Interviewer: The target is a NIPSNAP family protein from Lysobacter, with this sequence: MPHSQRLIQIRTYQLVPDARDPFHRAFVDEAVPMLRRWQHEIVAFGPSPHAGDAYFLIRAYDDLDDLNARQDAFYGSPEWRQGPRERVLAMIRHYQDAVLWASPETLDDLRRRNPGDAAPTG

The starting binder is a nanobody, with this sequence: QVQLVESGGGLVQPGGSLRLSCAASGFSLTSASTTWVRQAPGKGPEWIAVIGGGGKIIRTDSTKGRFTISRDNAKNTLYLQMTSLKPEDTALYYCAKVEPGFWGSYYRGPGTQVTVSS

Here is the predicted structure of the unmutated complex.
């Protein structure tokens, strides 16, 4: 197999009632730009179509050490903790992660379909 | 108890260099992620670099490679080597220990001031 495989983290959220629209706005306006400044590779994020309280985030990393270092740095940072953390956490009922290896082609397809990059409706 | 103490800051002219130190106690640098962060007056905190317990280094693009994180495991000391300093690098620099997890704890030192002035 090529050496270019990526480790992806699929984080799924179950949100509190009626929180998906404000959660999505917080993600687009604050969390995603912040994650990118912290050099997280965002692959896809957005509302999950199977339930009104479901949302997802997919990030990519080189390996588990890379994932742990980048996530520890970001979620422990004062920028996150003194910024949107409390508001974002208040909208989350539960989350879970799945972590798996994926090909560059899989990542490219996920990026092309990213609902988080959709233009605002209207 | 976890403790982090920074040193090495000061007044420096543009183009100069400084090496910041962060003495860690109460934990081993090889058992946790540690990071350098800066905060300029009136601005939010800005992450500079992180080194994971296993040695993985990730640096911000914003310093254009001028800053290098390293550590000495025997002295349990984290370093930030800064070169080609610019006035916009003026900030309080501090190190932090990050505990694992989405809701993980955060320990930081009091910081050391770096002032770049002509």
């Amino acid at each position: 197999m090529p050496h270019s495989q990526r480790l992806i983290q699929i984080r799924t959220y179950q949100l509190v009632p009626d929180a998906r629209d404000p959660f999505h706005r917080a993600f687009v306006d604050e969390a995603v730009p912040m994650l990118r400044r912290w050099q997280h590779e965002i692959v896809a994020f957005g509302p999950s179509p199977h339930a009104g309280d479901a949302y997802f985030l997919i990030r990519a990393y080189d390996d588990l050490d890379d994932l742990n270092a980048r996530q520890d740095a970001f979620y422990g940072s004062p920028e996150w903790r003194q910024g949107p953390r409390e508001r974002v956490l208040a909208m989350i009922r539960h989350y879970q992660d799945a972590v798996l290896w994926a090909s560059p082609e899989t990542l490219d397809d996920l990026r092309r379909r990213n609902p988080g990059d959709a233009a605002p409706t209207g | 108890q976890v403790q982090l103490v920074e040193s090495g800051g000061g007044l420096v002219q543009p183009g100069g260099s400084l090496r910041l130190s962060c003495a860690a106690s109460g934990f081993s640098l090889t058992s946790a992620s540690t990071t350098w962060v800066r905060q300029a007056p009136g601005k939010g905190p800005e992450w500079i670099a992180v080194i994971g317990g296993g040695g993985k280094i990730i640096r911000t693009d914003s310093t254009k490679g001028r800053f290098t994180i390293s550590r000495d495991n025997a002295k349990n000391t984290l370093y930030l080597q800064m070169t080609s300093l610019k006035p916009e690098d003026t900030a309080l620099y501090y190190c932090a220990k990050v505990e694992p997890g989405f809701w993980g704890s955060y320990y930081r030192g009091p910081g050391t001031q770096v002032t770049v002035s002509s």

Which part of the target are we looking at?

Designer: A mostly helical surface running from Asp65 to Leu89, together with nearby loop residues and the strand residues Arg11, Tyr13 and Tyr95. Numbering is sequential along each chain, with no antibody scheme. All structures and binding effects here are computed predictions, not experimental measurements.

Interviewer: The first substitution is R59S, in the binder's CDR2 loop. What does Arg59 touch?

Designer: The starting design, our baseline, has no reliable placement on the target, so none of its residues can be assigned contacts. With serine, predicted binding is essentially unchanged. Ser59 finds no consistent partner, and the baseline keeps arginine.

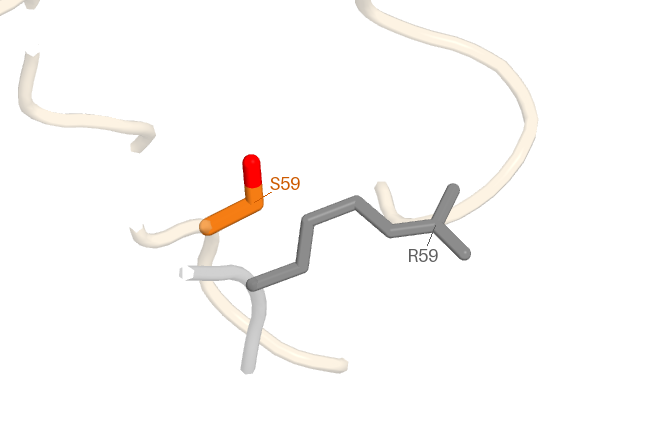
The R59S substitution, with the old side chain gray and the new one orange; target residues, blue in other close-ups, are too distant to be drawn. Throughout, dashed lines are the polar contacts of just the one model drawn; the description keeps to bonds found in a majority of the models.

Interviewer: What about Y106W, in CDR3?

Designer: Tyr106 has no defined contacts, and enlarging its ring leaves predicted affinity about the same. Trp106 rests against the target's Trp38, Gly76, Ser77 and Pro78 and hydrogen-bonds to the backbone of Ala73. Plausible contacts alone do not make a better design, and the substitution is dropped.

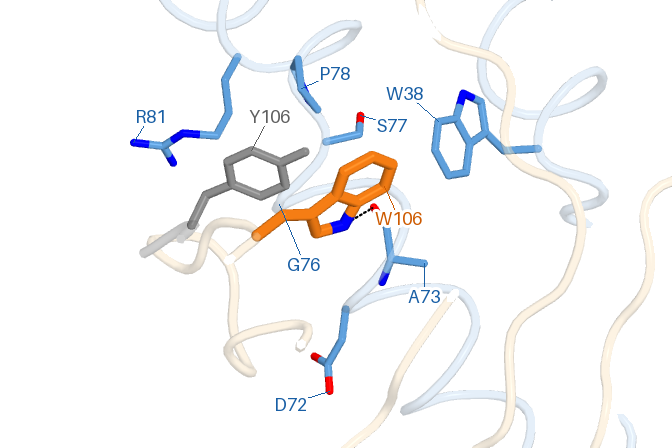
Y106W with target residues including Trp38, Ala73, Gly76, Ser77 and Pro78.

Interviewer: G101N gives a CDR3 glycine a polar side chain. What follows?

Designer: Gly101 has no known partner, and predicted binding is more or less unchanged. The mutant's placement is still uncertain, so glycine stays.

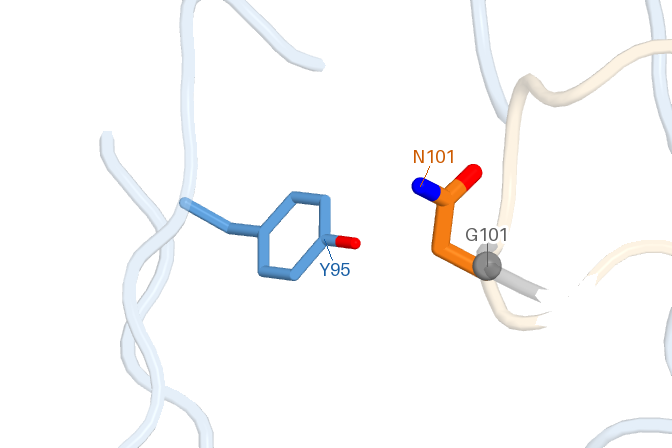
G101N with the target's Tyr95.

Interviewer: And Y106F, which removes the hydroxyl from Tyr106?

Designer: Predicted affinity holds roughly level, and no dependable pose emerges. In this background, the choice among these aromatic rings seems to matter little. Tyrosine remains.

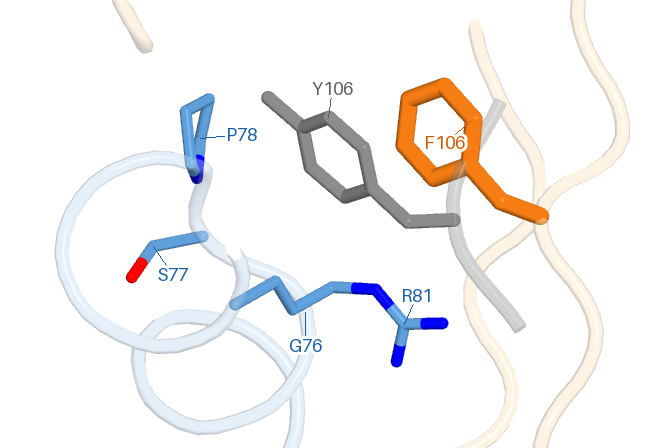
Y106F beside the target's Gly76, Ser77, Pro78 and Arg81.

Interviewer: K56Y trades a positive charge in CDR2 for an aromatic ring. How does it fare?

Designer: The partners of Lys56 are undefined in this baseline. Predicted binding is weaker with tyrosine, so lysine is kept. The charge may be useful, but the mutant has no trustworthy pose to explain the loss.

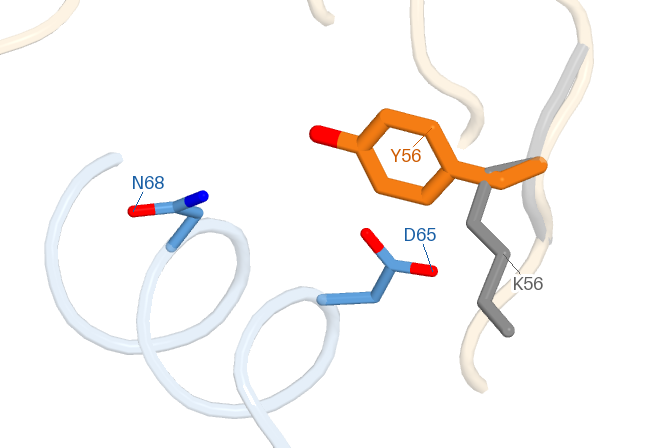
K56Y with the target's Asp65 and Asn68, the old binder laid onto the new pose.

Interviewer: What does I58W do, in the same loop?

Designer: It replaces Ile58, also without assigned contacts, with a much larger hydrophobic residue. Predicted affinity decreases. The ring may be too bulky, although the unsettled pose makes that a guess. Isoleucine stays.

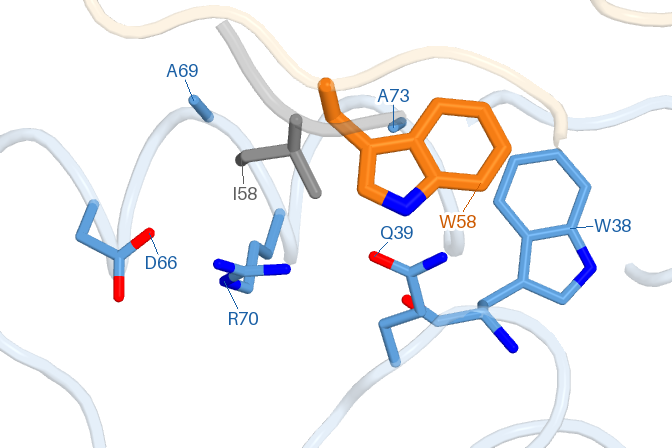
I58W with target residues including Asp66, Ala69, Arg70 and Ala73.

Interviewer: How about S33D, in CDR1?

Designer: Ser33 cannot be placed against the target either. Making it acidic is predicted to destabilize the complex, and serine is retained. Repulsion from the target's aspartates is conceivable, but the mutant's position is too uncertain to tell.

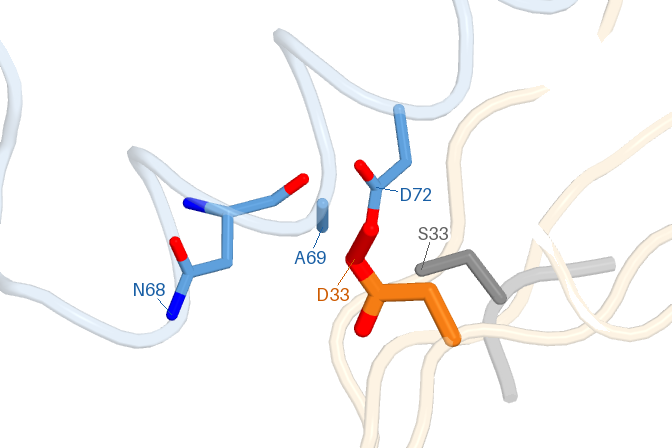
S33D with the target's Asn68, Ala69 and Asp72.

Interviewer: F102M swaps a CDR3 ring for a flexible, sulfur-containing chain. What happens?

Designer: Phe102 has no established contacts. With methionine, predicted binding is far stronger, and this mutant becomes the baseline. The nanobody now has a defined pose, with Met102 nestled among the target's Arg11, Tyr75, Trp80, Leu89, Ile92 and Tyr95, and a backbone hydrogen bond to Trp80. Methionine probably bends to fit this largely hydrophobic pocket in a way that a rigid ring cannot.

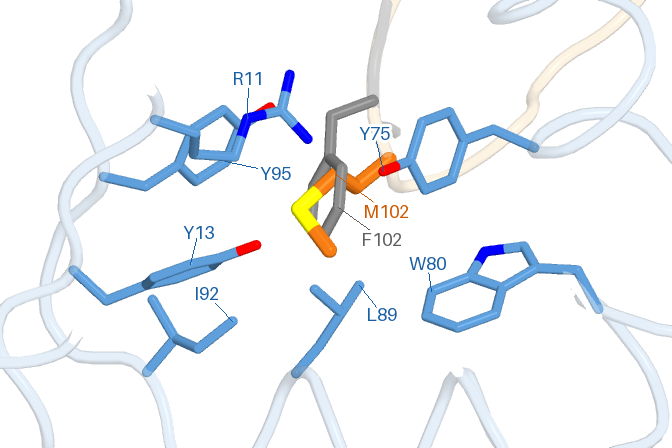
F102M among the target's Arg11, Tyr13, Tyr75, Trp80, Leu89, Ile92 and Tyr95.

Interviewer: What is the effect of P100K, also in CDR3?

Designer: Pro100 only grazes the target's Asp72. Predicted affinity decreases sharply with lysine, so proline stays. Lys100 gains a salt bridge to Asp72 and a hydrogen bond to the target's Asn68, but the binder's Trp47 and Val98 lose their packing against the target's Pro78 and Asp72, respectively. Proline may hold the loop in a shape worth more than the new polar contacts.

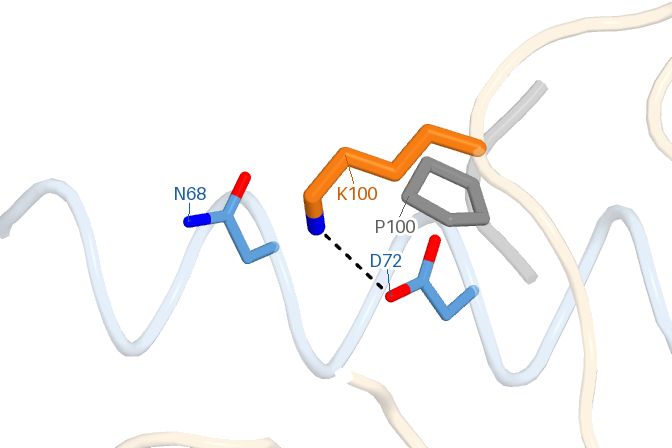
P100K beside the target's Asn68 and Asp72.

Interviewer: And S33H, back in CDR1?

Designer: In this baseline, Ser33 lies against the target's Asp72 and hydrogen-bonds to it. Predicted binding is greatly reduced with histidine, which is not kept. The mutant has no reliable pose. Since aspartate also fares poorly, this position probably suits a small, neutral hydrogen-bond donor.

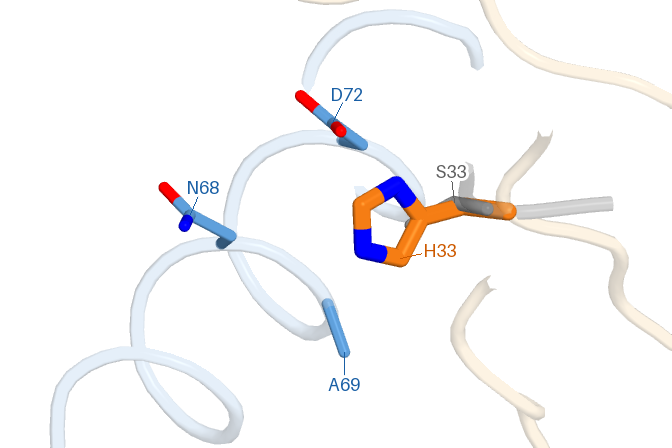
S33H with the target's Asn68, Ala69 and Asp72.

Interviewer: V98I adds a carbon near the start of CDR3. What comes of that?

Designer: Val98 sits against the target's Asp72. Isoleucine is predicted to stabilize the complex, and it joins Met102 in the baseline. Ile98 touches the same residue, so no new partner explains the gain. It may simply fill the space more completely.

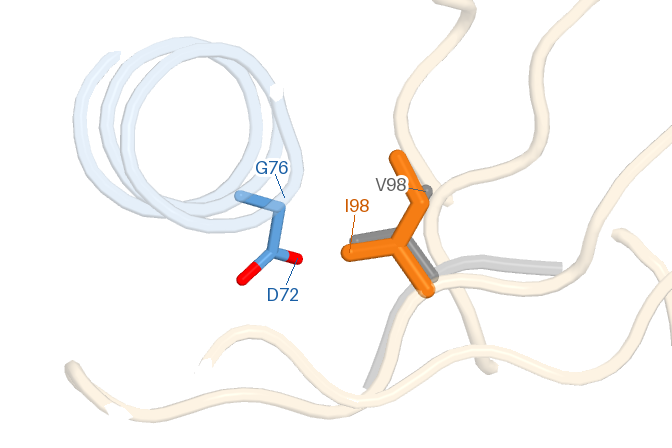
V98I with the target's Asp72 and Gly76.

Interviewer: With Ile98 in place, how does S33H behave?

Designer: Ser33 still makes its packing contact and hydrogen bond with the target's Asp72. Predicted binding is again far weaker with histidine, and the pose again becomes uncertain. The apparent need for a small residue persists, and serine stays.

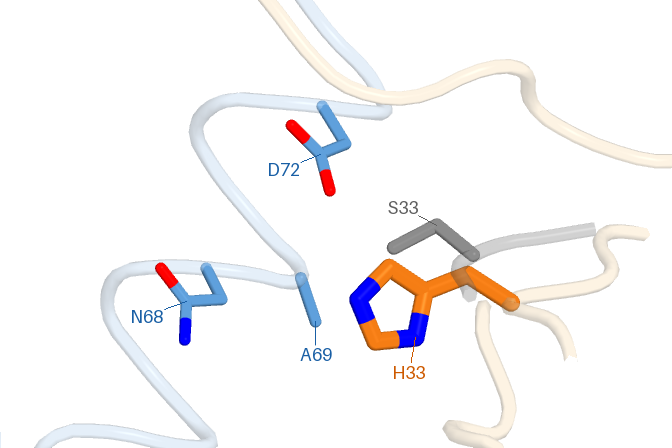
S33H in the Ile98 background, with the target's Asn68, Ala69 and Asp72.

Interviewer: What about G55D, in CDR2?

Designer: Gly55 just brushes the target's Asp65. Predicted binding is effectively unchanged, so the baseline keeps glycine. Asp55 makes no lasting contact with the target, which suggests that its charge points toward solvent.

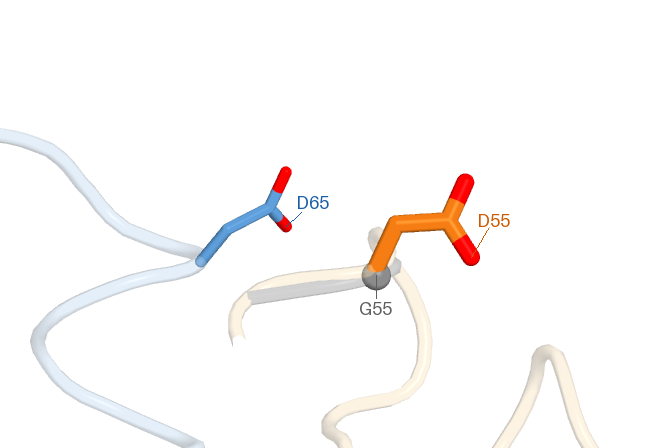
G55D with the target's Asp65.

Interviewer: W103K puts a charged chain in place of a CDR3 aromatic. What is the result?

Designer: Trp103 leans on the target's Arg85 and Leu89 and has a backbone hydrogen bond to Arg85. Predicted affinity increases with lysine, which enters the baseline. Lys103 keeps the hydrogen bond but gives up the packing, and the binder's framework residue Pro45 loses contact with the target's Gln82. These contacts do not explain the improvement, though they suggest the large ring is dispensable.

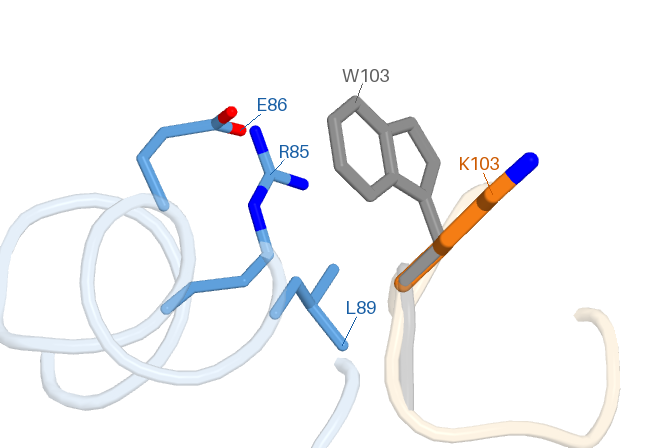
W103K with the target's Arg85, Glu86 and Leu89.

Interviewer: How does G54D, in CDR2, compare with that baseline?

Designer: Gly54 forms a backbone hydrogen bond to the target's Asp65. The substitution is predicted to destabilize the complex severely and is rejected. Asp54 presses against Asp65 without that bond, bringing negative charges together. Repulsion is a likely cause, and it would explain why aspartate is tolerated at neighbouring position 55, where it stays clear of the target.

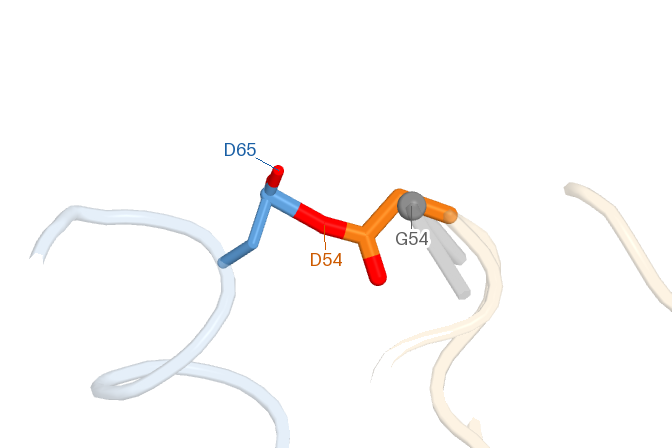
G54D beside the target's Asp65.

Interviewer: And E99D, which shortens an acidic side chain in CDR3?

Designer: Glu99 has only marginal contact with the target's Asp72. Predicted binding is about the same, and glutamate stays. Asp99 is equally peripheral, so the difference in length probably matters little.

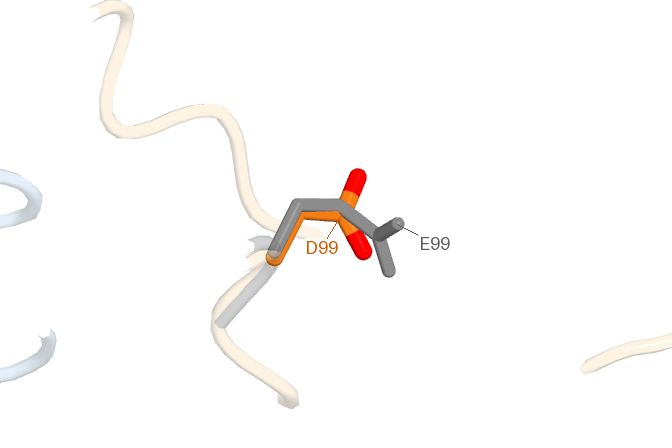
E99D, with no target residue near enough to be drawn.

Interviewer: Which design comes out best overall?

Designer: The one carrying F102M, V98I and W103K. Its predicted binding is far stronger than that of the starting design, and its interface is modelled with confidence. Its sequence is: QVQLVESGGGLVQPGGSLRLSCAASGFSLTSASTTWVRQAPGKGPEWIAVIGGGGKIIRTDSTKGRFTISRDNAKNTLYLQMTSLKPEDTALYYCAKIEPGMKGSYYRGPGTQVTVSS

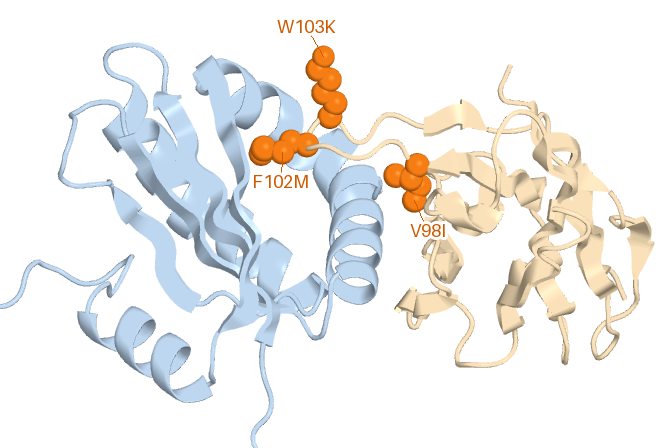
The whole final complex, with the target pale blue, the binder pale orange and the side chains that differ from the start as orange spheres.

Interviewer: So what does this target want from a binder?

Designer: Above all, the predictions favor a flexible hydrophobic residue, methionine, at binder position 102, reaching the target's pocket around Tyr75, Trp80, Leu89, Ile92 and Tyr95. Next to it, the binder's Lys103 and Gly104 make backbone hydrogen bonds to the target's Arg85 and Arg81, respectively, with lysine preferred over tryptophan at 103. Around the target's Asp72, the favored binder residues are a small hydrogen-bonding serine at 33, isoleucine for packing at 98, and proline at 100.

In CDR2, they favor glycine at 54, beside the target's Asp65, and lysine at 56, which forms a salt bridge with the target's Asp66 in the final model despite lying near Arg70. Isoleucine at 58 suits the target's Ala69, Arg70 and Ala73. The binder's Pro45, Trp47 and Val50 add packing but are never varied, while Tyr106 rests on the target's Arg81.

The predictions argue against an acid at 54, aspartate or histidine at 33, and the aromatic replacements tried at 56 and 58. They also warn against gaining a salt bridge at the expense of packing elsewhere, as lysine does at 100.